The starting design is a nanobody that meets its target, the type VI secretion system tip protein VgrG of Thioploca ingrica, mainly through CDR3.

Target sequence: MNAPVFTQDNLLITVHSPLGENQLLFKNLQGEEQLSGLFHFQLELLSESRRIDFNDILGKPLTVQIQFAPEHTRYLHGIVTRFAQADTDSRFTTYYADIRPWLWQLTR

Starting nanobody: DVQLVESGGGLVQAGGSLRVSCAASGRNSSNRIMGWFRQAPGKEREFVAAINPFDGNTYYADSVKGRFTISRDSAKNTVYLQMNSLKPEDTAVYYCAAARSGSGNVRAFDYNVNYWGQGTQVTVSS

The two are predicted to dock like this:
Amino acid sequence: MNAPVFTQDNLLITVHSPLGENQLLFKNLQGEEQLSGLFHFQLELLSESRRIDFNDILGKPLTVQIQFAPEHTRYLHGIVTRFAQADTDSRFTTYYADIRPWLWQLTR
Amino acid sequence: DVQLVESGGGLVQAGGSLRVSCAASGRNSSNRIMGWFRQAPGKEREFVAAINPFDGNTYYADSVKGRFTISRDSAKNTVYLQMNSLKPEDTAVYYCAAARSGSGNVRAFDYNVNYWGQGTQVTVSS
């Protein structure tokens, strides 16, 4: 299934979470931004941990970093409204996270 | 489409050094995580190293850490793998690879590969 985002061409996307560096690795993003400026994105994330405590992530900030070029980066600051564990393979566990705008953290 | 052309493979004695190169061309070829895999005879292809073209972040397989260095020349859109302290077990066909657009994590590179080069043979004699 193709992601519904307009395009991920020419972009490099990572996430930053309270779990720390390299704990959640971006794989895919889908979703939309509403006319009110609110967004709802679903992130497909990979982690080497199959034991993420959901209390450490639900309701917490999660920032999507979008690099367009070496010196051009945009940040989407969201709150995790849903977090779910899915399939695990020999190295990674897949997680899904829903994020919505965090009003205190709109772009600077 | 992205095209990947490897060069620089050859025969080298154990303990020696070799540098392989991968020139990338085509649409959106400069905005992707790129890296190297290798495949020894009778074995599965394995990840070696990856680099983010925007910030230079790198990631290495444990078997090559400290011996191999991945780098990029943005003007030439070319990725290099400098291989030092080579061992016979490094003998393999080395494949350049490029990730699909969108993924920014070098640690997940092997899950995101969309394009492969033809490979270049590296042979390390004892």

Residues are numbered sequentially along each chain, without an antibody numbering scheme. All structures and binding outcomes here are computed predictions, not experimental measurements.

In CDR3, G102 and G104 form backbone hydrogen bonds along the target strand containing L11 and I13. Further on, D110 makes a salt bridge with target R91, and Y111 lies against target L46 and F92. CDR2 rests P53 and F54 on target L12, while N31 of CDR1 hydrogen-bonds to target N10. This design is the first baseline, and any mutant that improves on the baseline replaces it.

With F54L and Y111I, the modelled interface improves. In CDR2, leucine keeps the phenylalanine's contacts with target L12, Q67, A69 and P70, giving up F68. In CDR3, isoleucine stays on target F92 but loses L46 and the tyrosine's hydrogen bond to D89. Meanwhile, binder N31 gains hydrogen bonds to the backbone of target N10 and F68. Smaller side chains may let the loops settle closer, though neither mutation can be credited alone. Both enter the baseline.

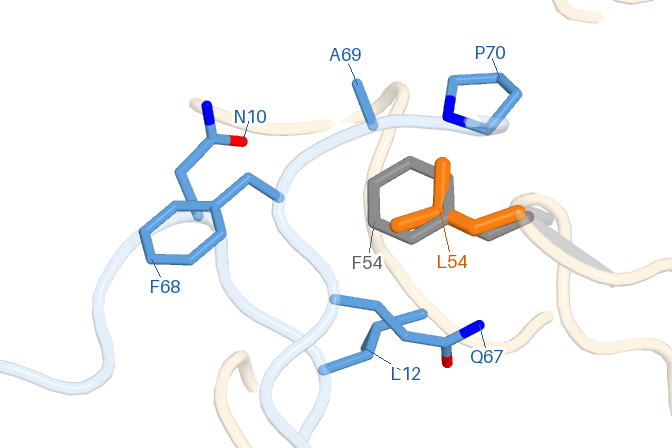
F54L near target L12, Q67 and P70, with the old side chain gray, the new one orange and target residues blue. In every panel, a dashed line is a polar contact in that particular model; the text counts only contacts that most of the models share.

G102Y makes predicted binding much weaker. The CDR3 glycine bonds through its backbone to target L11 and I13, whereas the tyrosine mutant cannot be placed reliably on the target. A bulky ring probably interferes with such close backbone pairing.

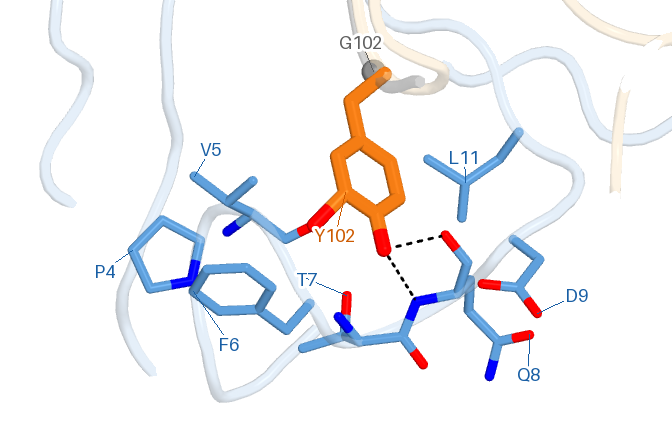
G102Y with target Q8, D9 and L11.

S103N is predicted to destabilize the complex. Like serine, asparagine at this CDR3 position only grazes target L12, I13 and F26, so its amide finds no partner. Binder N105 also loses its hydrogen bond to the backbone of target F26.

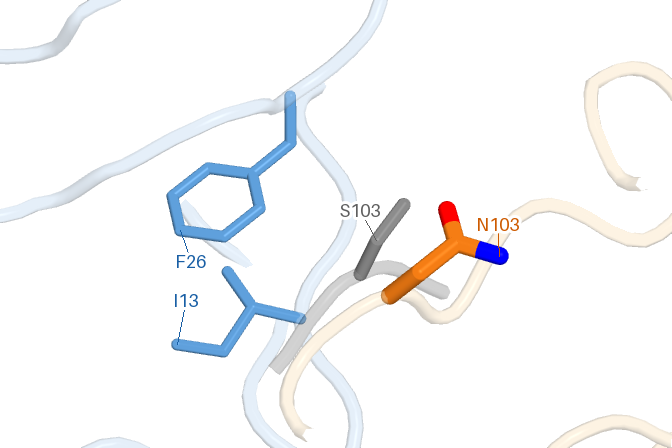
S103N beside target I13 and F26.

The modelled interface deteriorates with N31L and L54M. Methionine in CDR2 reaches target F68, but leucine in CDR1, although still against target N10, cannot reproduce the asparagine's hydrogen bonds to N10 and F68. That polar loss may outweigh the added nonpolar contact.

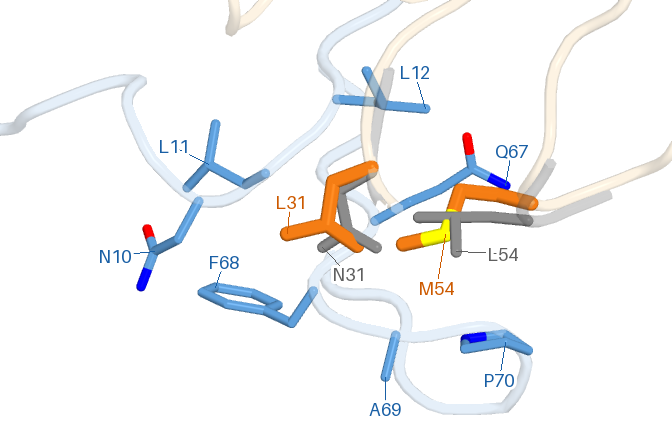
N31L and L54M among target N10, L12, Q67 and F68.

Combining D55H with S103M gives weaker predicted binding. In CDR2, histidine hydrogen-bonds to target Q65 and Q67, where aspartate hardly reached Q67. Methionine, like the serine it replaces, only brushes the target around I13 and F26. These contacts do not explain the decline.

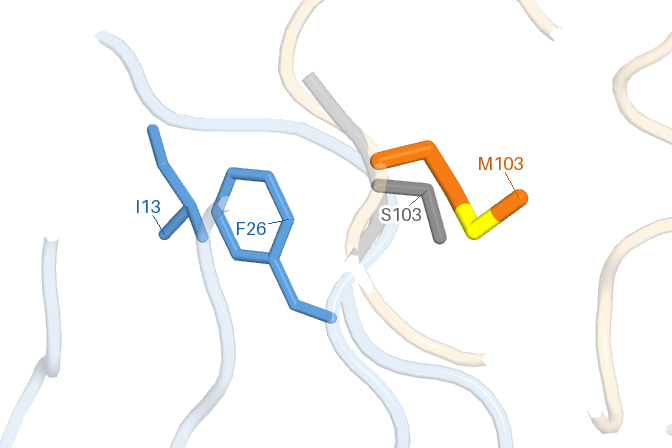
S103M near target I13 and F26.

R27Y and N31E, both in CDR1, are predicted to destabilize the complex greatly. Tyrosine loses the arginine's salt bridge to target D9 and finds no lasting contact. Glutamate still touches target N10 but lacks the asparagine's hydrogen bonds. Removing a positive charge and adding a negative one plausibly suits the neighbourhood of D9 poorly.

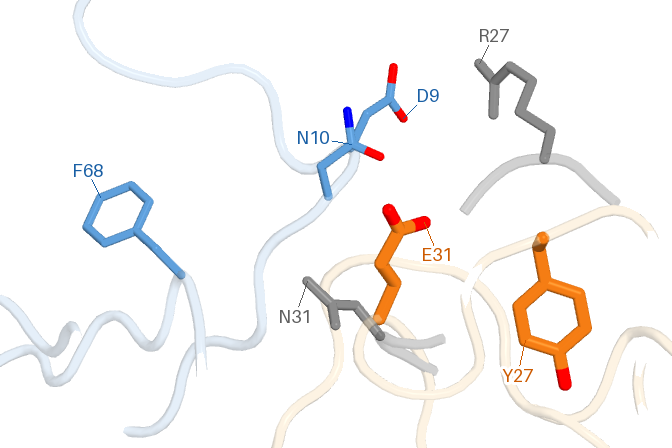
R27Y and N31E with target D9, N10 and F68.

Predicted binding is far weaker for G102D with I111P. These mutations replace the glycine paired with target L11 and I13 and the isoleucine on target F92, and no dependable binding mode emerges. Aspartate could crowd the strand pairing, while proline could distort CDR3.

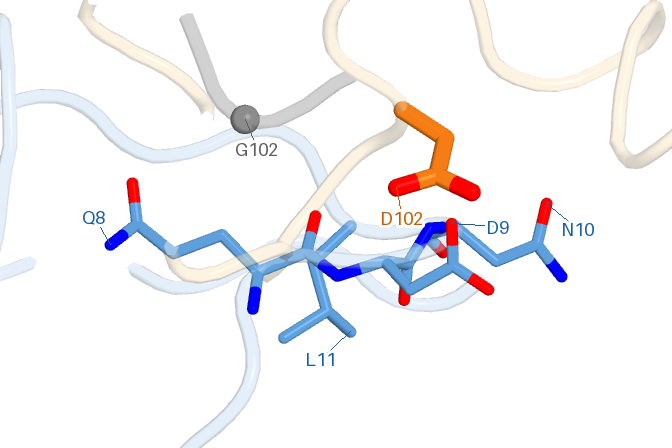
G102D near target Q8 to L11, with the mutant laid onto the earlier design's pose.

G104R with R107I causes the modelled interface to deteriorate severely. In the baseline, G104 pairs with the backbone of target I13, and R107 lies along target N22 while its backbone bonds to target R91. The mutant's placement is uncertain. There may be no room for arginine at the glycine position, but either CDR3 mutation could be responsible.

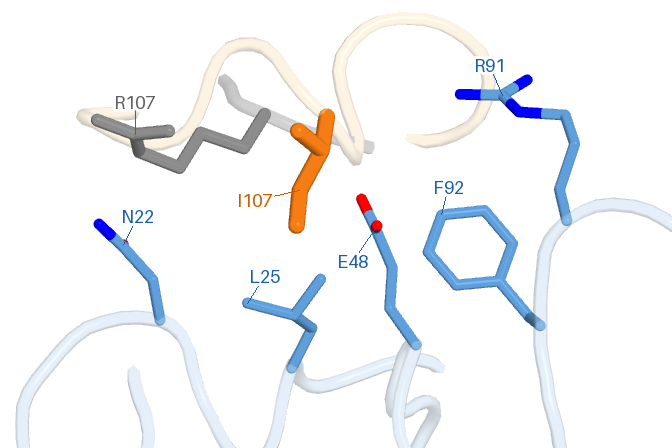
R107I with target N22, E48 and R91.

The pair N52Q and S101R is predicted to destabilize the complex heavily. N52 in CDR2 had hydrogen-bonded to target Q67, and S101 in CDR3 had rested against target D9. Although arginine might seem a good partner for D9, the longer side chains yield no trustworthy pose.

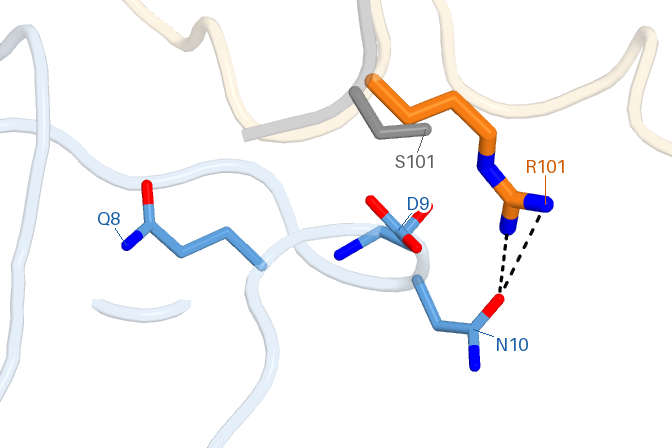
S101R beside target Q8, D9 and N10.

N52V alone also leaves predicted binding much weaker, with the nanobody's position unresolved. Valine cannot supply the side-chain hydrogen bond to target Q67. Since the glutamine mutant also fared badly, the site may need both the polarity and the short reach of asparagine.

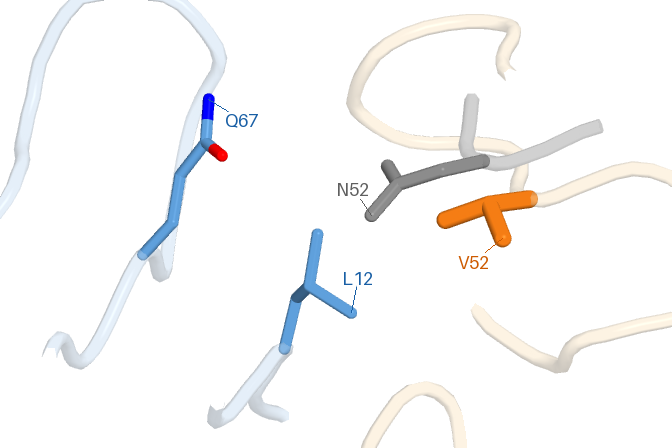
N52V near target L12 and Q67.

Under S101Q, the modelled interface deteriorates. Glutamine touches target D9 just as serine does, while binder N31 loses a hydrogen bond to target N10. The longer side chain may disturb the spot where CDR1 and CDR3 share this target loop.

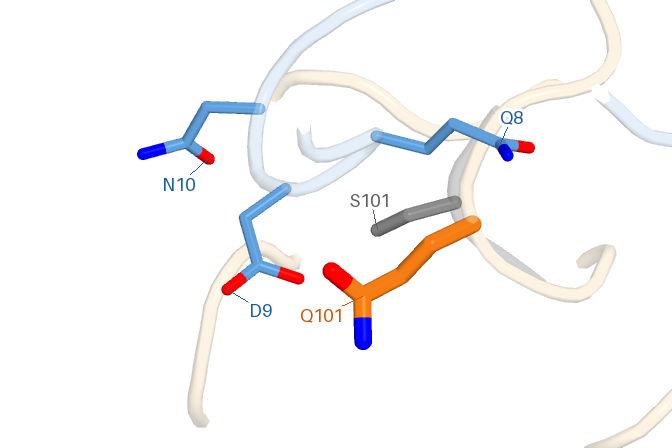
S101Q with target Q8, D9 and N10.

S101L together with G102Y makes predicted binding far weaker. Leucine scarcely reaches target D9. Tyrosine now leans on target Q8 and keeps the backbone bond to I13, but loses the one to L11. Binder N31 and N105 also lose bonds to the target backbone, suggesting that the added bulk shifts the whole fit.

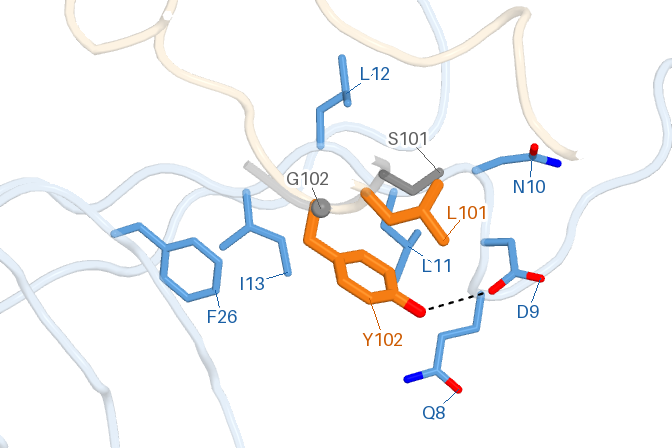
S101L and G102Y along target Q8 to I13.

S101M and N112E are predicted to destabilize the complex. Methionine extends the serine's contact from target D9 to N10, while binder N28 and N31 lose contacts with N10, as though displaced. Position 112 in CDR3 makes no persistent contact with the target before or after.

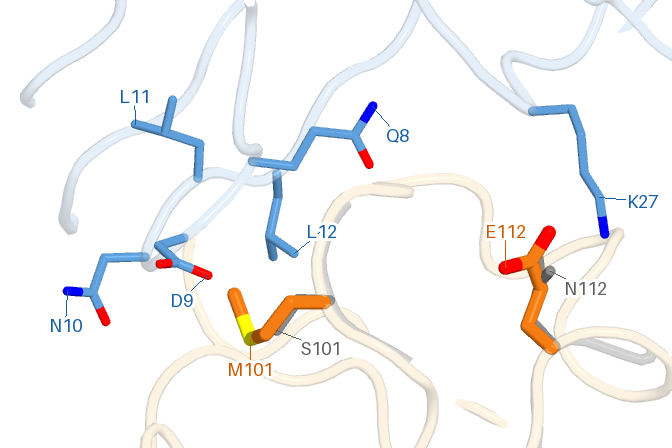
S101M and N112E with target D9, N10 and K27.

The modelled interface deteriorates sharply with N28W and S103Y. Tryptophan in CDR1 covers target D9 and N10 but gives up the asparagine's hydrogen bond to D9. Tyrosine, like serine, only skims the target near I13 and F26. Binder N31, N105 and R107 all lose hydrogen bonds, so the rings may be unsettling the loops.

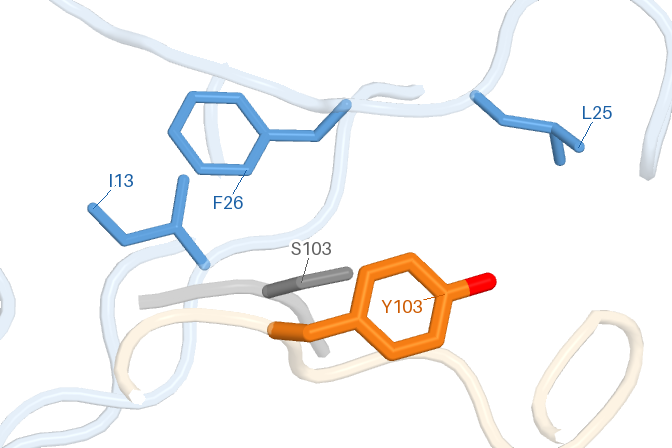
S103Y near target I13, L25 and F26.

S103I with N114D is predicted to stabilize the complex. Where serine made only glancing contacts, isoleucine settles against target K27, plausibly on the lysine's nonpolar stem. Position 114 in CDR3 remains without a regular target partner. Binder A108 and I111 gain contact with target L25 and L46, respectively. Binder N105 trades its bond to target F26 for one to N22, and N31 loses a bond to target N10, so neither lost bond seems essential. The contacts point toward isoleucine, but the mutations are not tested separately, and both join the baseline.

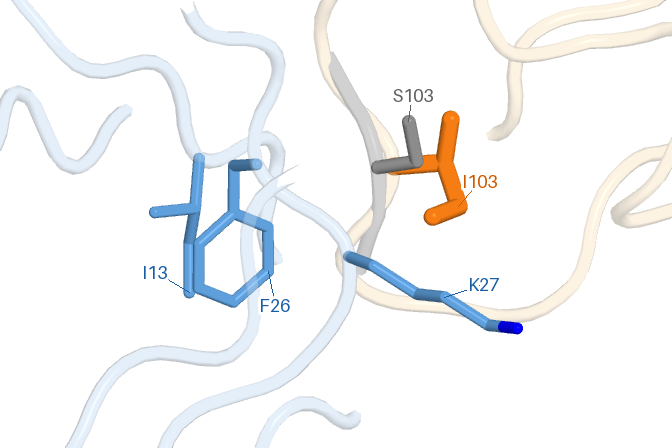
S103I with target I13, F26 and K27.

I103L gives weaker predicted binding than this new baseline. Leucine leaves target K27 and merely grazes L12, I13 and F26, and binder R100 loses its bond to the backbone of target K27. Because the two side chains are isomers, shape appears decisive: isoleucine branches nearer the backbone, which favors an extended conformation.

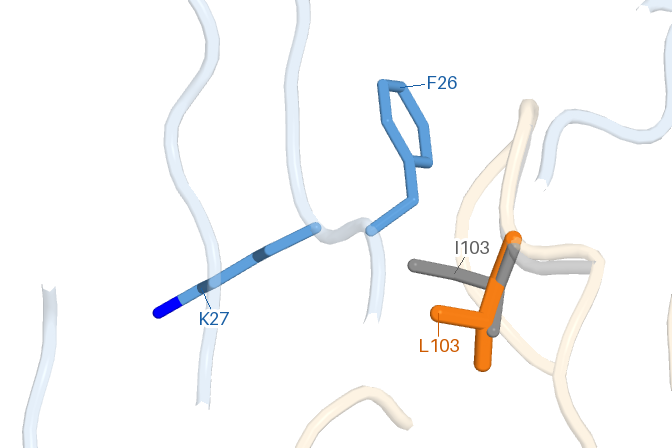
I103L beside target F26 and K27.

With S30T and N31F in CDR1, the modelled interface deteriorates greatly. Threonine, like serine, is only marginally in contact with target N10. Phenylalanine hardly reaches N10 and forfeits the asparagine's hydrogen bonds to the backbone of target N10 and F68, the likelier cause of the decline.

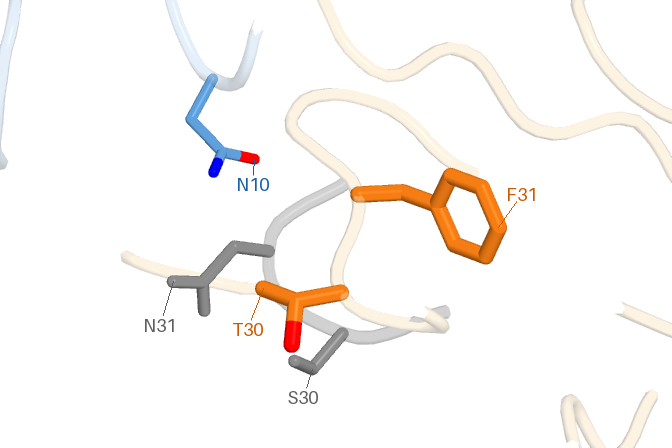
S30T and N31F near target N10, with the old binder laid onto the new pose.

G104S and D110S make predicted binding much weaker, and the mutant finds no convincing position on the target. One mutation adds a side chain where glycine pairs with target I13, and the other removes the charge that bridges to target R91. Either could account for the result.

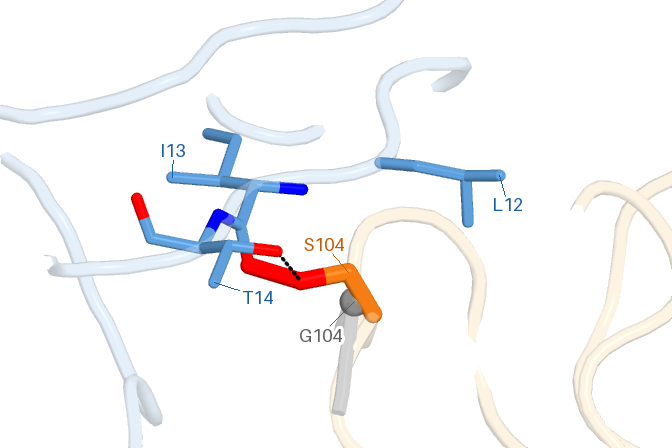
G104S with target L12, I13 and T14.

I111M is predicted to stabilize the complex. Methionine keeps the isoleucine's contact with target F92 and exchanges L46 for R91. Elsewhere, a backbone hydrogen bond to target Q8 passes from binder G102 to S101. The flexible, unbranched side chain probably fits better against the arginine's stem and the neighbouring ring. The mutation is kept.

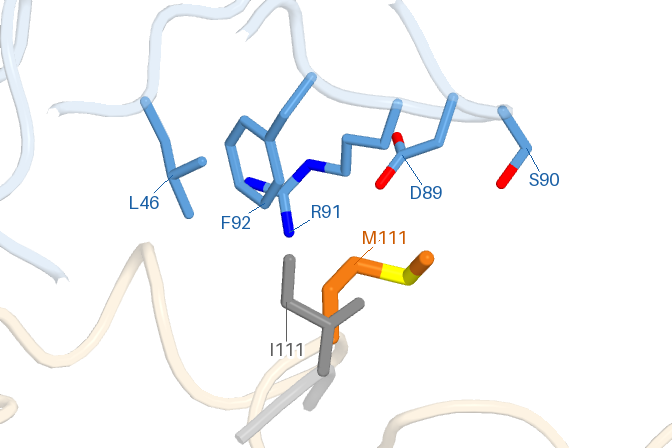
I111M among target L46, R91 and F92.

This mutant is the best design overall, with a confidently modelled interface and predicted binding far stronger than at the start. It carries F54L, S103I, Y111M and N114D.

Final sequence: DVQLVESGGGLVQAGGSLRVSCAASGRNSSNRIMGWFRQAPGKEREFVAAINPLDGNTYYADSVKGRFTISRDSAKNTVYLQMNSLKPEDTAVYYCAAARSGIGNVRAFDMNVDYWGQGTQVTVSS

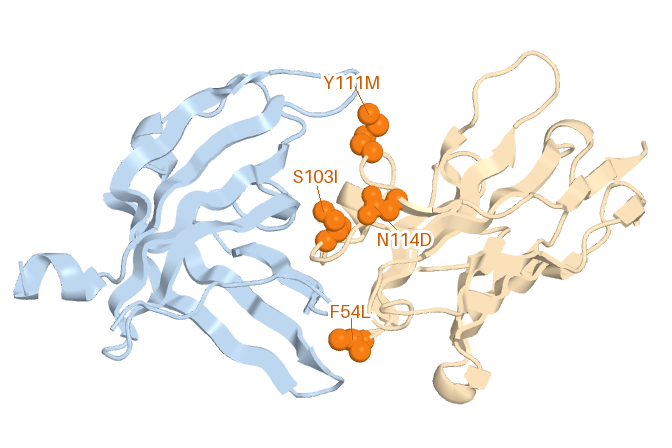
The final complex, with the target pale blue, the binder pale orange and side chains that differ from the start as orange spheres.

For this target, the predictions favor a CDR3 that pairs its backbone with the strand at L11 and I13. Glycine is preferred at binder positions 102 and 104, although 104 was only changed alongside other mutations, and a small serine at 101. Around that core, they favor short polar side chains: binder N31 for the backbone of target N10 and F68, and binder N52 for target Q67. Binder D110 retains its salt bridge to target R91 and appears worth keeping.

The preferred nonpolar contacts come from medium-sized side chains: leucine at binder position 54 against target L12 and P70, isoleucine at 103 against target K27, and methionine at 111 against target R91 and F92. The predictions argue against adding bulk at 101, 102 or 104, introducing aromatic rings in CDR1, or replacing the asparagines at 31 and 52. Extra contact helps little if it disturbs the hydrogen bonds that position the loops.